# A nanobody against a treble clef zinc finger protein

The target is a treble clef zinc finger domain-containing protein from Bacillus pseudomycoides.

Target sequence: MKKSFYDWCIENNKEHFLAEWDHEQNEDLEIKEIGYGSNKNAWWIGRCNHQWISTIKNRVRGNGCPICYEANGRKIAQILFYEMKIISQSKSLFY

Starting nanobody, numbered sequentially along the chain: QVQLQESGGGSVQAGGSLRLSCVASGSISSILLMDWYRQAPGKQRELVAGINIRGNTDYGDFVKGRFTISRDNAKNTVYLQMDSLKPEDTAVYYCAAVAETDSGTVYYYWGHGTQVTVSS

This is the structural model for those sequences.
């Protein structure tokens, strides 16, 4: 059986990838059953409070938030708690 | 819902020690990762230490062996033993966790922070 995305994250110390899973938008996907190499798209919500869509495989490869150009890992965290203000001002981030 | 509560902060002279605790409570199935972050005035929040459900630990480069993270899974508690404290360690220390709730959602949670002040 192919290793699930959930199990892969635990085994590879990528627990923060699991916290980025958008459970509401991904209702039809099973985080504990979908394979870590899957080409299916999933919705992600980063600690930056940006949402994006990307395949499971791409997240596993280290491709994170396309808006923030963020480095791999959790050594420096910037937590955006005022998401609505930042999202409304982020028109330039999408263009 | 998961809540994190820090304790053990305070003032200490340089060279001293403090032990921080963080307790997670709420509808928790498992805690996959527990982290300590710190933030000094005018600086970005930075990782101090983390420990995952498998016992794997990670430390910020500035720690240089002075701090030790540990967890007690039965109590949903993480500890940070801070030795050889320096004035540069003065900051608010935040507990954070990746936790799975009883409903199966996995999310990142933050505590409210505890002040650590190290005087020369």
């Amino acid at each position: 059986m192919k290793k699930s995305f959930y199990d892969w994250c635990i085994e590879n110390n990528k627990e923060h990838f699991l916290a980025e899973w958008d459970h509401e938008q991904n209702e039809d996907l099973e985080i504990k059953e979908i394979g870590y190499g899957s080409n299916k798209n999933a919705w992600w919500i980063g600690r930056c409070n940006h949402q994006w869509i990307s395949t499971i495989k791409n997240r596993v490869r280290g491709n994170g938030c396309p808006i923030c150009y963020e480095a791999n890992g959790r050594k420096i965290a910037q937590i955006l708690f005022y998401e609505m203000k930042i999202i409304s001002q982020s028109k330039s981030l999408f263009y | 819902q998961v809540q994190l509560q820090e304790s053990g902060g305070g003032s200490v002279q340089a060279g001293g020690s403090l032990r921080l605790s963080c307790v997670a409570s709420g509808s928790i199935s498992s805690i996959l990762l527990m982290d300590w972050y710190r933030q000094a005035p005018g600086k970005q929040r930075e990782l101090v230490a983390g420990i995952n459900i498998r016992g794997n630990t990670d430390y910020g480069d500035f720690v240089k062996g002075r701090f030790t993270i540990s967890r007690d899974n039965a109590k949903n508690t993480v500890y940070l033993q801070m030795d050889s404290l320096k004035p540069e360690d003065t900051a608010v220390y935040y507990c954070a966790a990746v936790a799975e709730t009883d409903s199966g959602t996995v999310y990142y949670y933050w505590g409210h922070g505890t002040q650590v002040t190290v005087s020369s």

All structures, and all gains or losses in binding, were computed rather than measured.

## V106R

The binder's V106, in CDR3, lay against target L18 and made a backbone hydrogen bond to target H23. The V106R mutant lost much predicted strength against the starting template. No reliable pose emerged, perhaps because a long, charged side chain suited this nonpolar contact poorly.

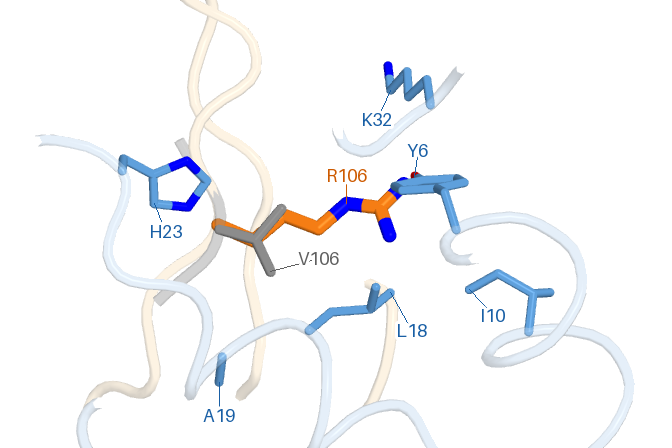
V106R laid onto the template's pose near target L18 and H23, with the old side chain gray, the new one orange and target residues blue. These views use one predicted model apiece and draw its polar contacts as dashes; the text goes by what most predictions agree on, which may be fewer bonds.

## E100S

In CDR3, E100 formed a hydrogen bond to target Y6 and a salt bridge with target K32. Once E100S was introduced, the modelled interaction weakened. Serine held neither partner and the binder shifted, suggesting that glutamate's reach and charge both mattered.

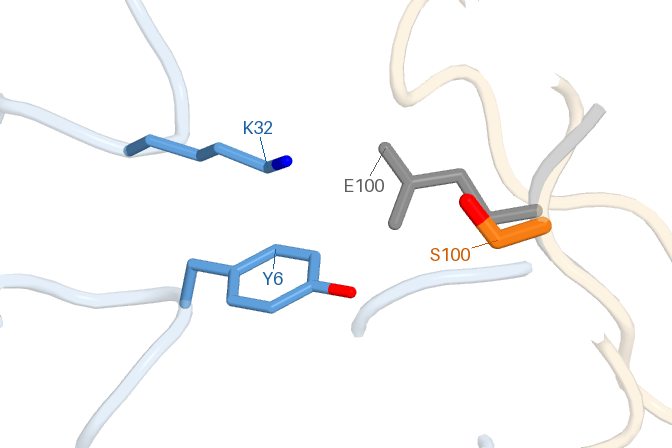
E100S with target Y6 and K32.

## N52D and Y59M

In CDR2, N52 hydrogen-bonded to target N13 and E15, while Y59 had no stable contact. The model suggested that N52D with Y59M left affinity far lower than before. The complex could not be placed with confidence. Aspartate may have repelled E15, but this pair did not separate the mutations' effects.

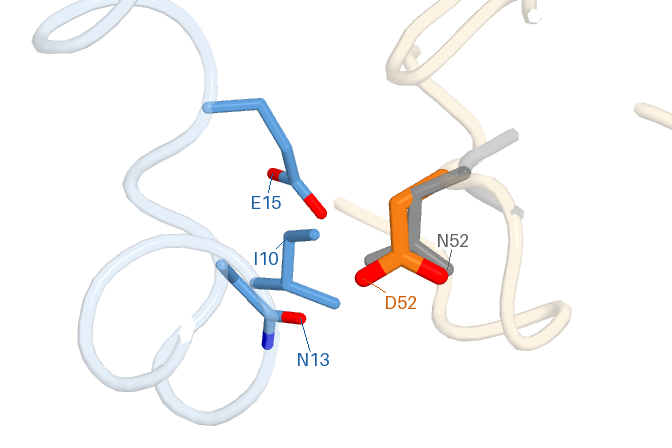
N52D with target I10, N13 and E15.

## E100G

This mutant removed the side chain linking binder position 100 to target Y6 and K32. E100G was predicted to weaken binding greatly, and it yielded no dependable pose. Like serine, glycine lacked the carboxylate, and its flexibility may also have loosened CDR3.

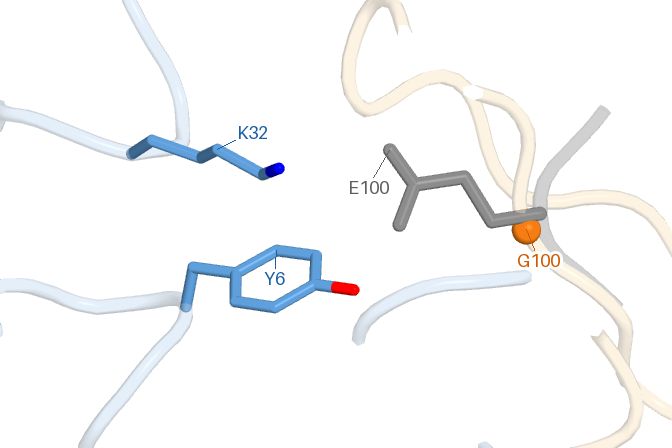
E100G with target Y6 and K32.

## R54L and Y59E

R54, in CDR2, rested on target I10 and E11 and hydrogen-bonded to the E11 backbone; Y59 made no lasting contact. The R54L/Y59E mutant lost predicted strength against the template. In a shifted pose, leucine kept the packing but not the hydrogen bond, and E59 found no partner. Losing arginine's polar tip was a plausible, unisolated cause.

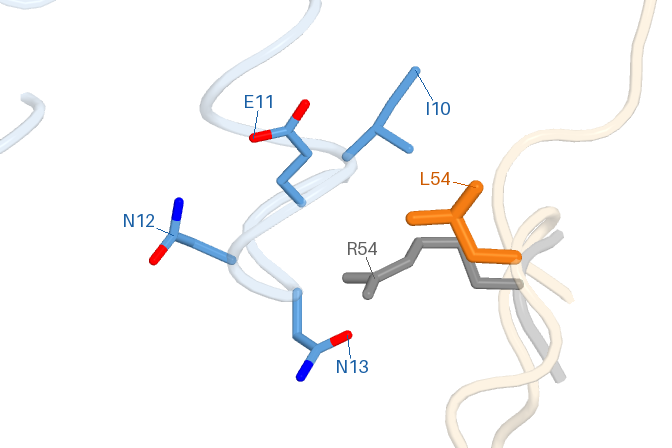
R54L with target I10, E11, N12 and N13.

## S30Y and Y108L

S30, in CDR1, only grazed target Y6. Y108, in CDR3, contacted target A19 and R47 and hydrogen-bonded to the latter. With S30Y and Y108L introduced, the computed interaction strengthened, and this mutant became the template.

Y30 still only brushed Y6, while L108 leaned on R47 without a hydrogen bond. The binder shifted, bringing its L33 against target H16. This reseating may have helped, but neither mutation could be credited alone.

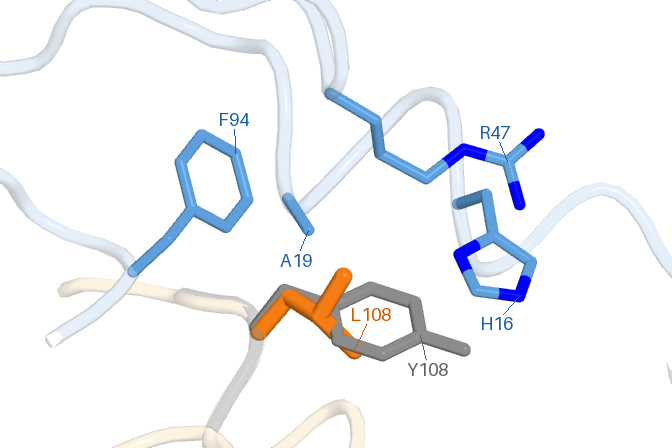
Y108L with target H16, A19, R47 and F94.

## V98I and E100T

V98, in CDR3, sat against target E15, H16 and A19, while E100 engaged target Y6 and K32. The model put affinity far lower after V98I and E100T, and offered no trustworthy pose. Removing the carboxylate again could account for a loss, although the larger isoleucine may also have crowded its site.

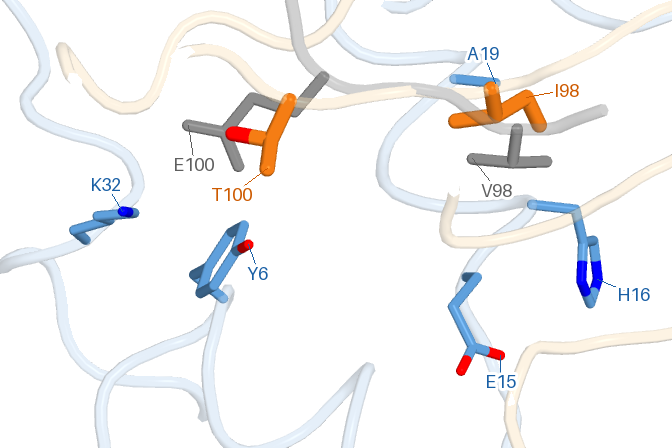
V98I and E100T with target Y6, E15, H16, A19 and K32.

## L33V

L33, in CDR1, packed against target E15 and H16. L33V was predicted to weaken binding. Valine retained both partners, but binder R54 lost its packing on target I10. The shorter side chain may have filled the space less well, though the contacts gave no clear explanation.

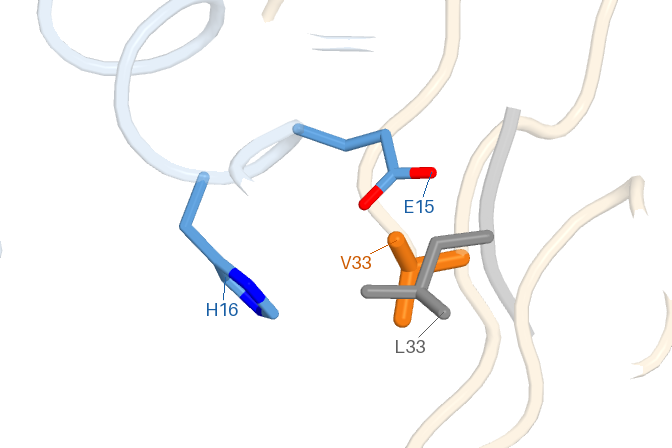
L33V with target E15 and H16.

## D35E

In the template, D35 of CDR1 hydrogen-bonded to target H16. The D35E mutant gained predicted strength and was carried forward. Glutamate kept the bond and also packed against H16, probably through the reach of its extra methylene. Framework Y37 gained a hydrogen bond to target R47, while binder Y107 lost contact with target H23.

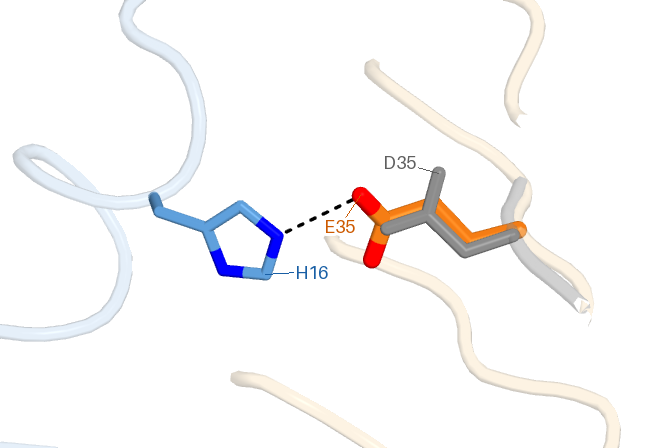
D35E with target H16.

## T105R

T105, in CDR3, lay against target H23. Once T105R was introduced, the modelled interaction strengthened, making this the new template. Arginine kept that contact, and binder Y107 returned to H23. The positive charge may have suited the nearby target E24 and E27, although no salt bridge appeared.

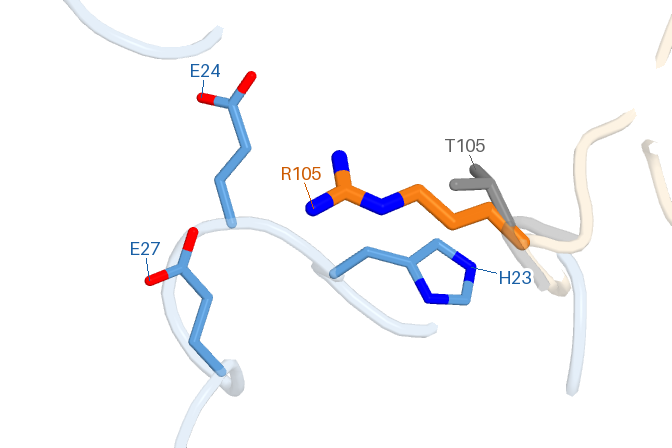
T105R with target H23, E24 and E27.

## E100K and R105D

These mutations reversed two CDR3 charges: E100, paired with target K32, and R105, resting on target H23. The model suggested that together they left affinity far below the template's. No credible pose was found. Lysine would have faced K32, and aspartate the target's E24 and E27, so repulsion at either site was possible.

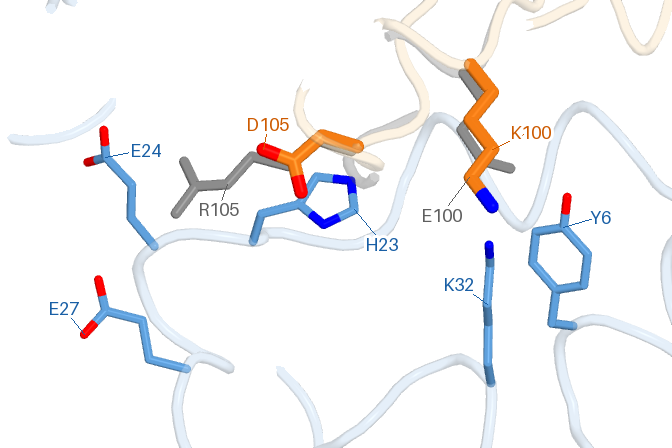
E100K and R105D laid onto the template's pose, with target Y6, H23, E24, E27 and K32.

## L32F and I53V

L32, in CDR1, contacted target I10 and E15, while I53, in CDR2, scarcely reached I10. L32F with I53V was predicted to weaken binding severely.

Phenylalanine added contacts with target Y6 and L18, and V53 had no steady partner. The pose moved, and binder E35, R54 and V98 lost packing on target H16, I10 and E15, respectively. The ring may have pushed its neighbors out of place, though I53V could have contributed.

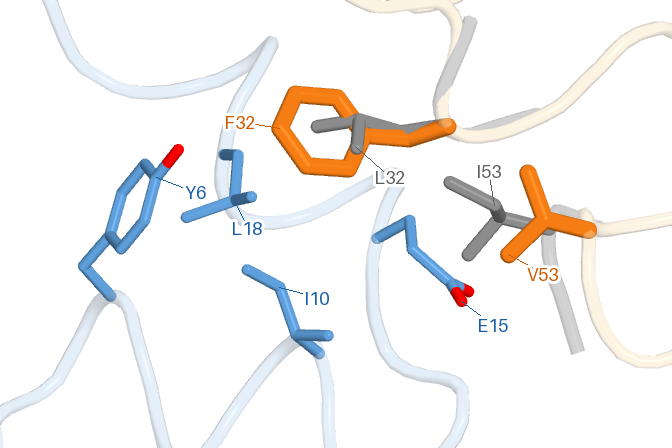
L32F and I53V, with the old binder laid onto the new pose, near target Y6, I10, E15 and L18.

## L32S

Here a small polar residue replaced the binder leucine lying against target I10 and E15. The L32S mutant lost predicted strength relative to the template. Serine touched only E15, and binder N52 and R54 lost packing on E15 and I10, respectively. Leucine's nonpolar bulk seemed to support this whole cluster.

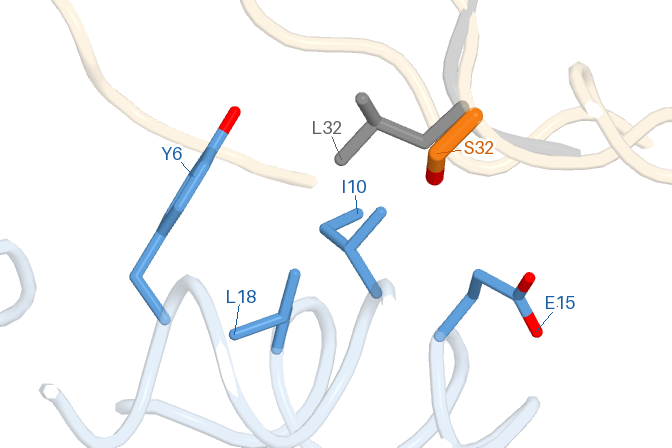
L32S with target Y6, I10, E15 and L18.

## E35K

The binder's E35 both hydrogen-bonded to and rested against target H16. With E35K in place, the computed interaction weakened. Lysine found no stable partner, and binder V98 and L108 also came away from H16. The histidine apparently preferred a hydrogen-bond acceptor, which both aspartate and glutamate had supplied.

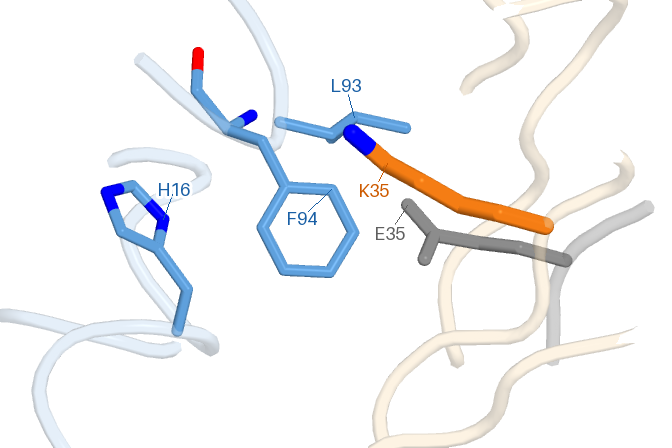
E35K with target H16, L93 and F94.

## L33P

Proline replaced the CDR1 leucine that contacted target E15 and H16. The model suggested that L33P left affinity much lower than before. Proline held neither partner, the pose shifted, and binder N52 and R54 lost contacts too. Beyond its shorter reach, proline may have distorted the backbone.

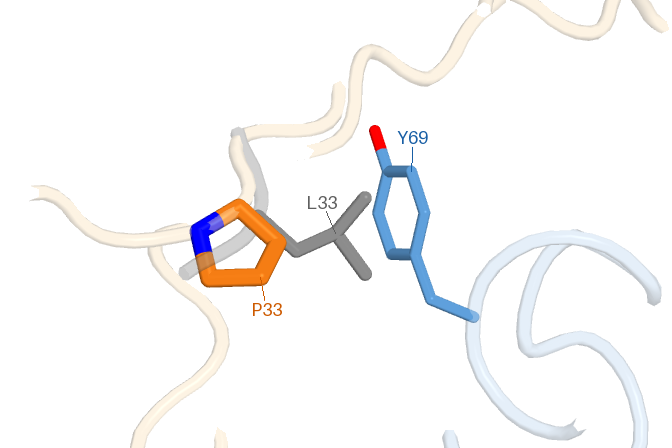
L33P, with the old binder laid onto the new pose, and target Y69.

## N52D

This mutant changed only the binder's N52, which hydrogen-bonded to target N13 and E15. N52D was predicted to weaken binding. Both bonds disappeared, and binder R54 lost some contacts with target I10 and E11. Aspartate could not donate hydrogen bonds as the amide had, and its negative charge lay close to E15, probably repelling it.

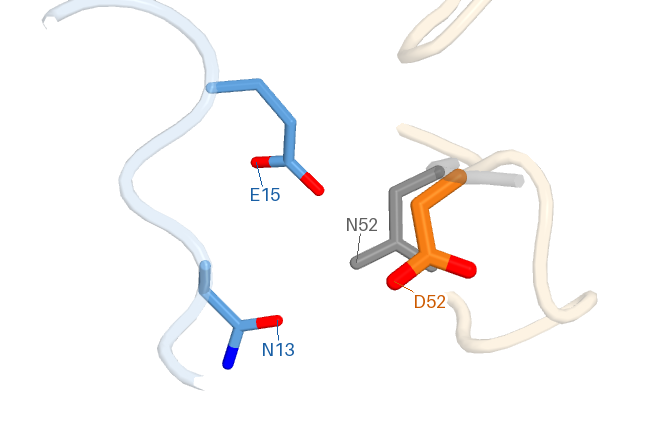
N52D with target N13 and E15.

## What the target wants from a binder

The best design carried S30Y, D35E, T105R and Y108L. It had a confidently modelled interface and was predicted to bind far better than the starting nanobody.

Final sequence: QVQLQESGGGSVQAGGSLRLSCVASGSISYILLMEWYRQAPGKQRELVAGINIRGNTDYGDFVKGRFTISRDNAKNTVYLQMDSLKPEDTAVYYCAAVAETDSGRVYLYWGHGTQVTVSS

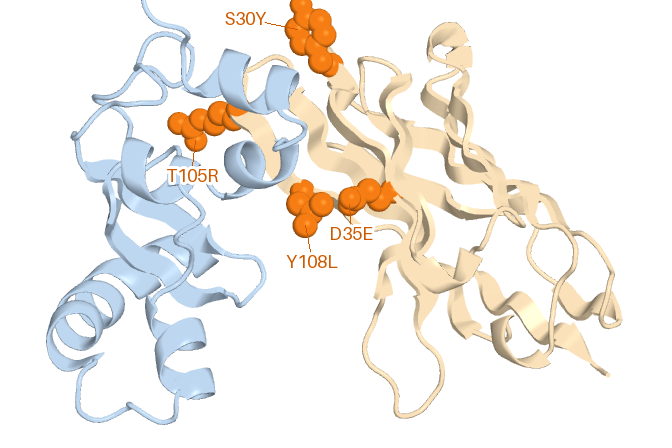
The final complex, with the target pale blue, the binder pale orange and side chains that differ from the start as orange spheres.

The predictions favored glutamate at binder position 100, reaching target Y6 and K32, and at 35, engaging target H16. Leucines at 32 and 33 and valine at 98 supplied packing around target I10, E15, H16 and A19. In CDR2, a neutral amide at 52 suited target N13 and E15, while arginine at 54 combined packing with backbone hydrogen bonds at target I10 and E11.

Near target H23, the model preferred arginine at 105 and the small, nonpolar valine at 106, which also covered target L18. Binder Y37 and L108 met target R47, although L108 was supported only in combination with Y30.

The predictions argued against removing the carboxylate at 100, shortening either CDR1 leucine, or placing proline at 33, a negative charge at 52, lysine at 35 or arginine at 106. Extra bulk at 32 or 98 was also suspect, though each was tested only alongside another mutation.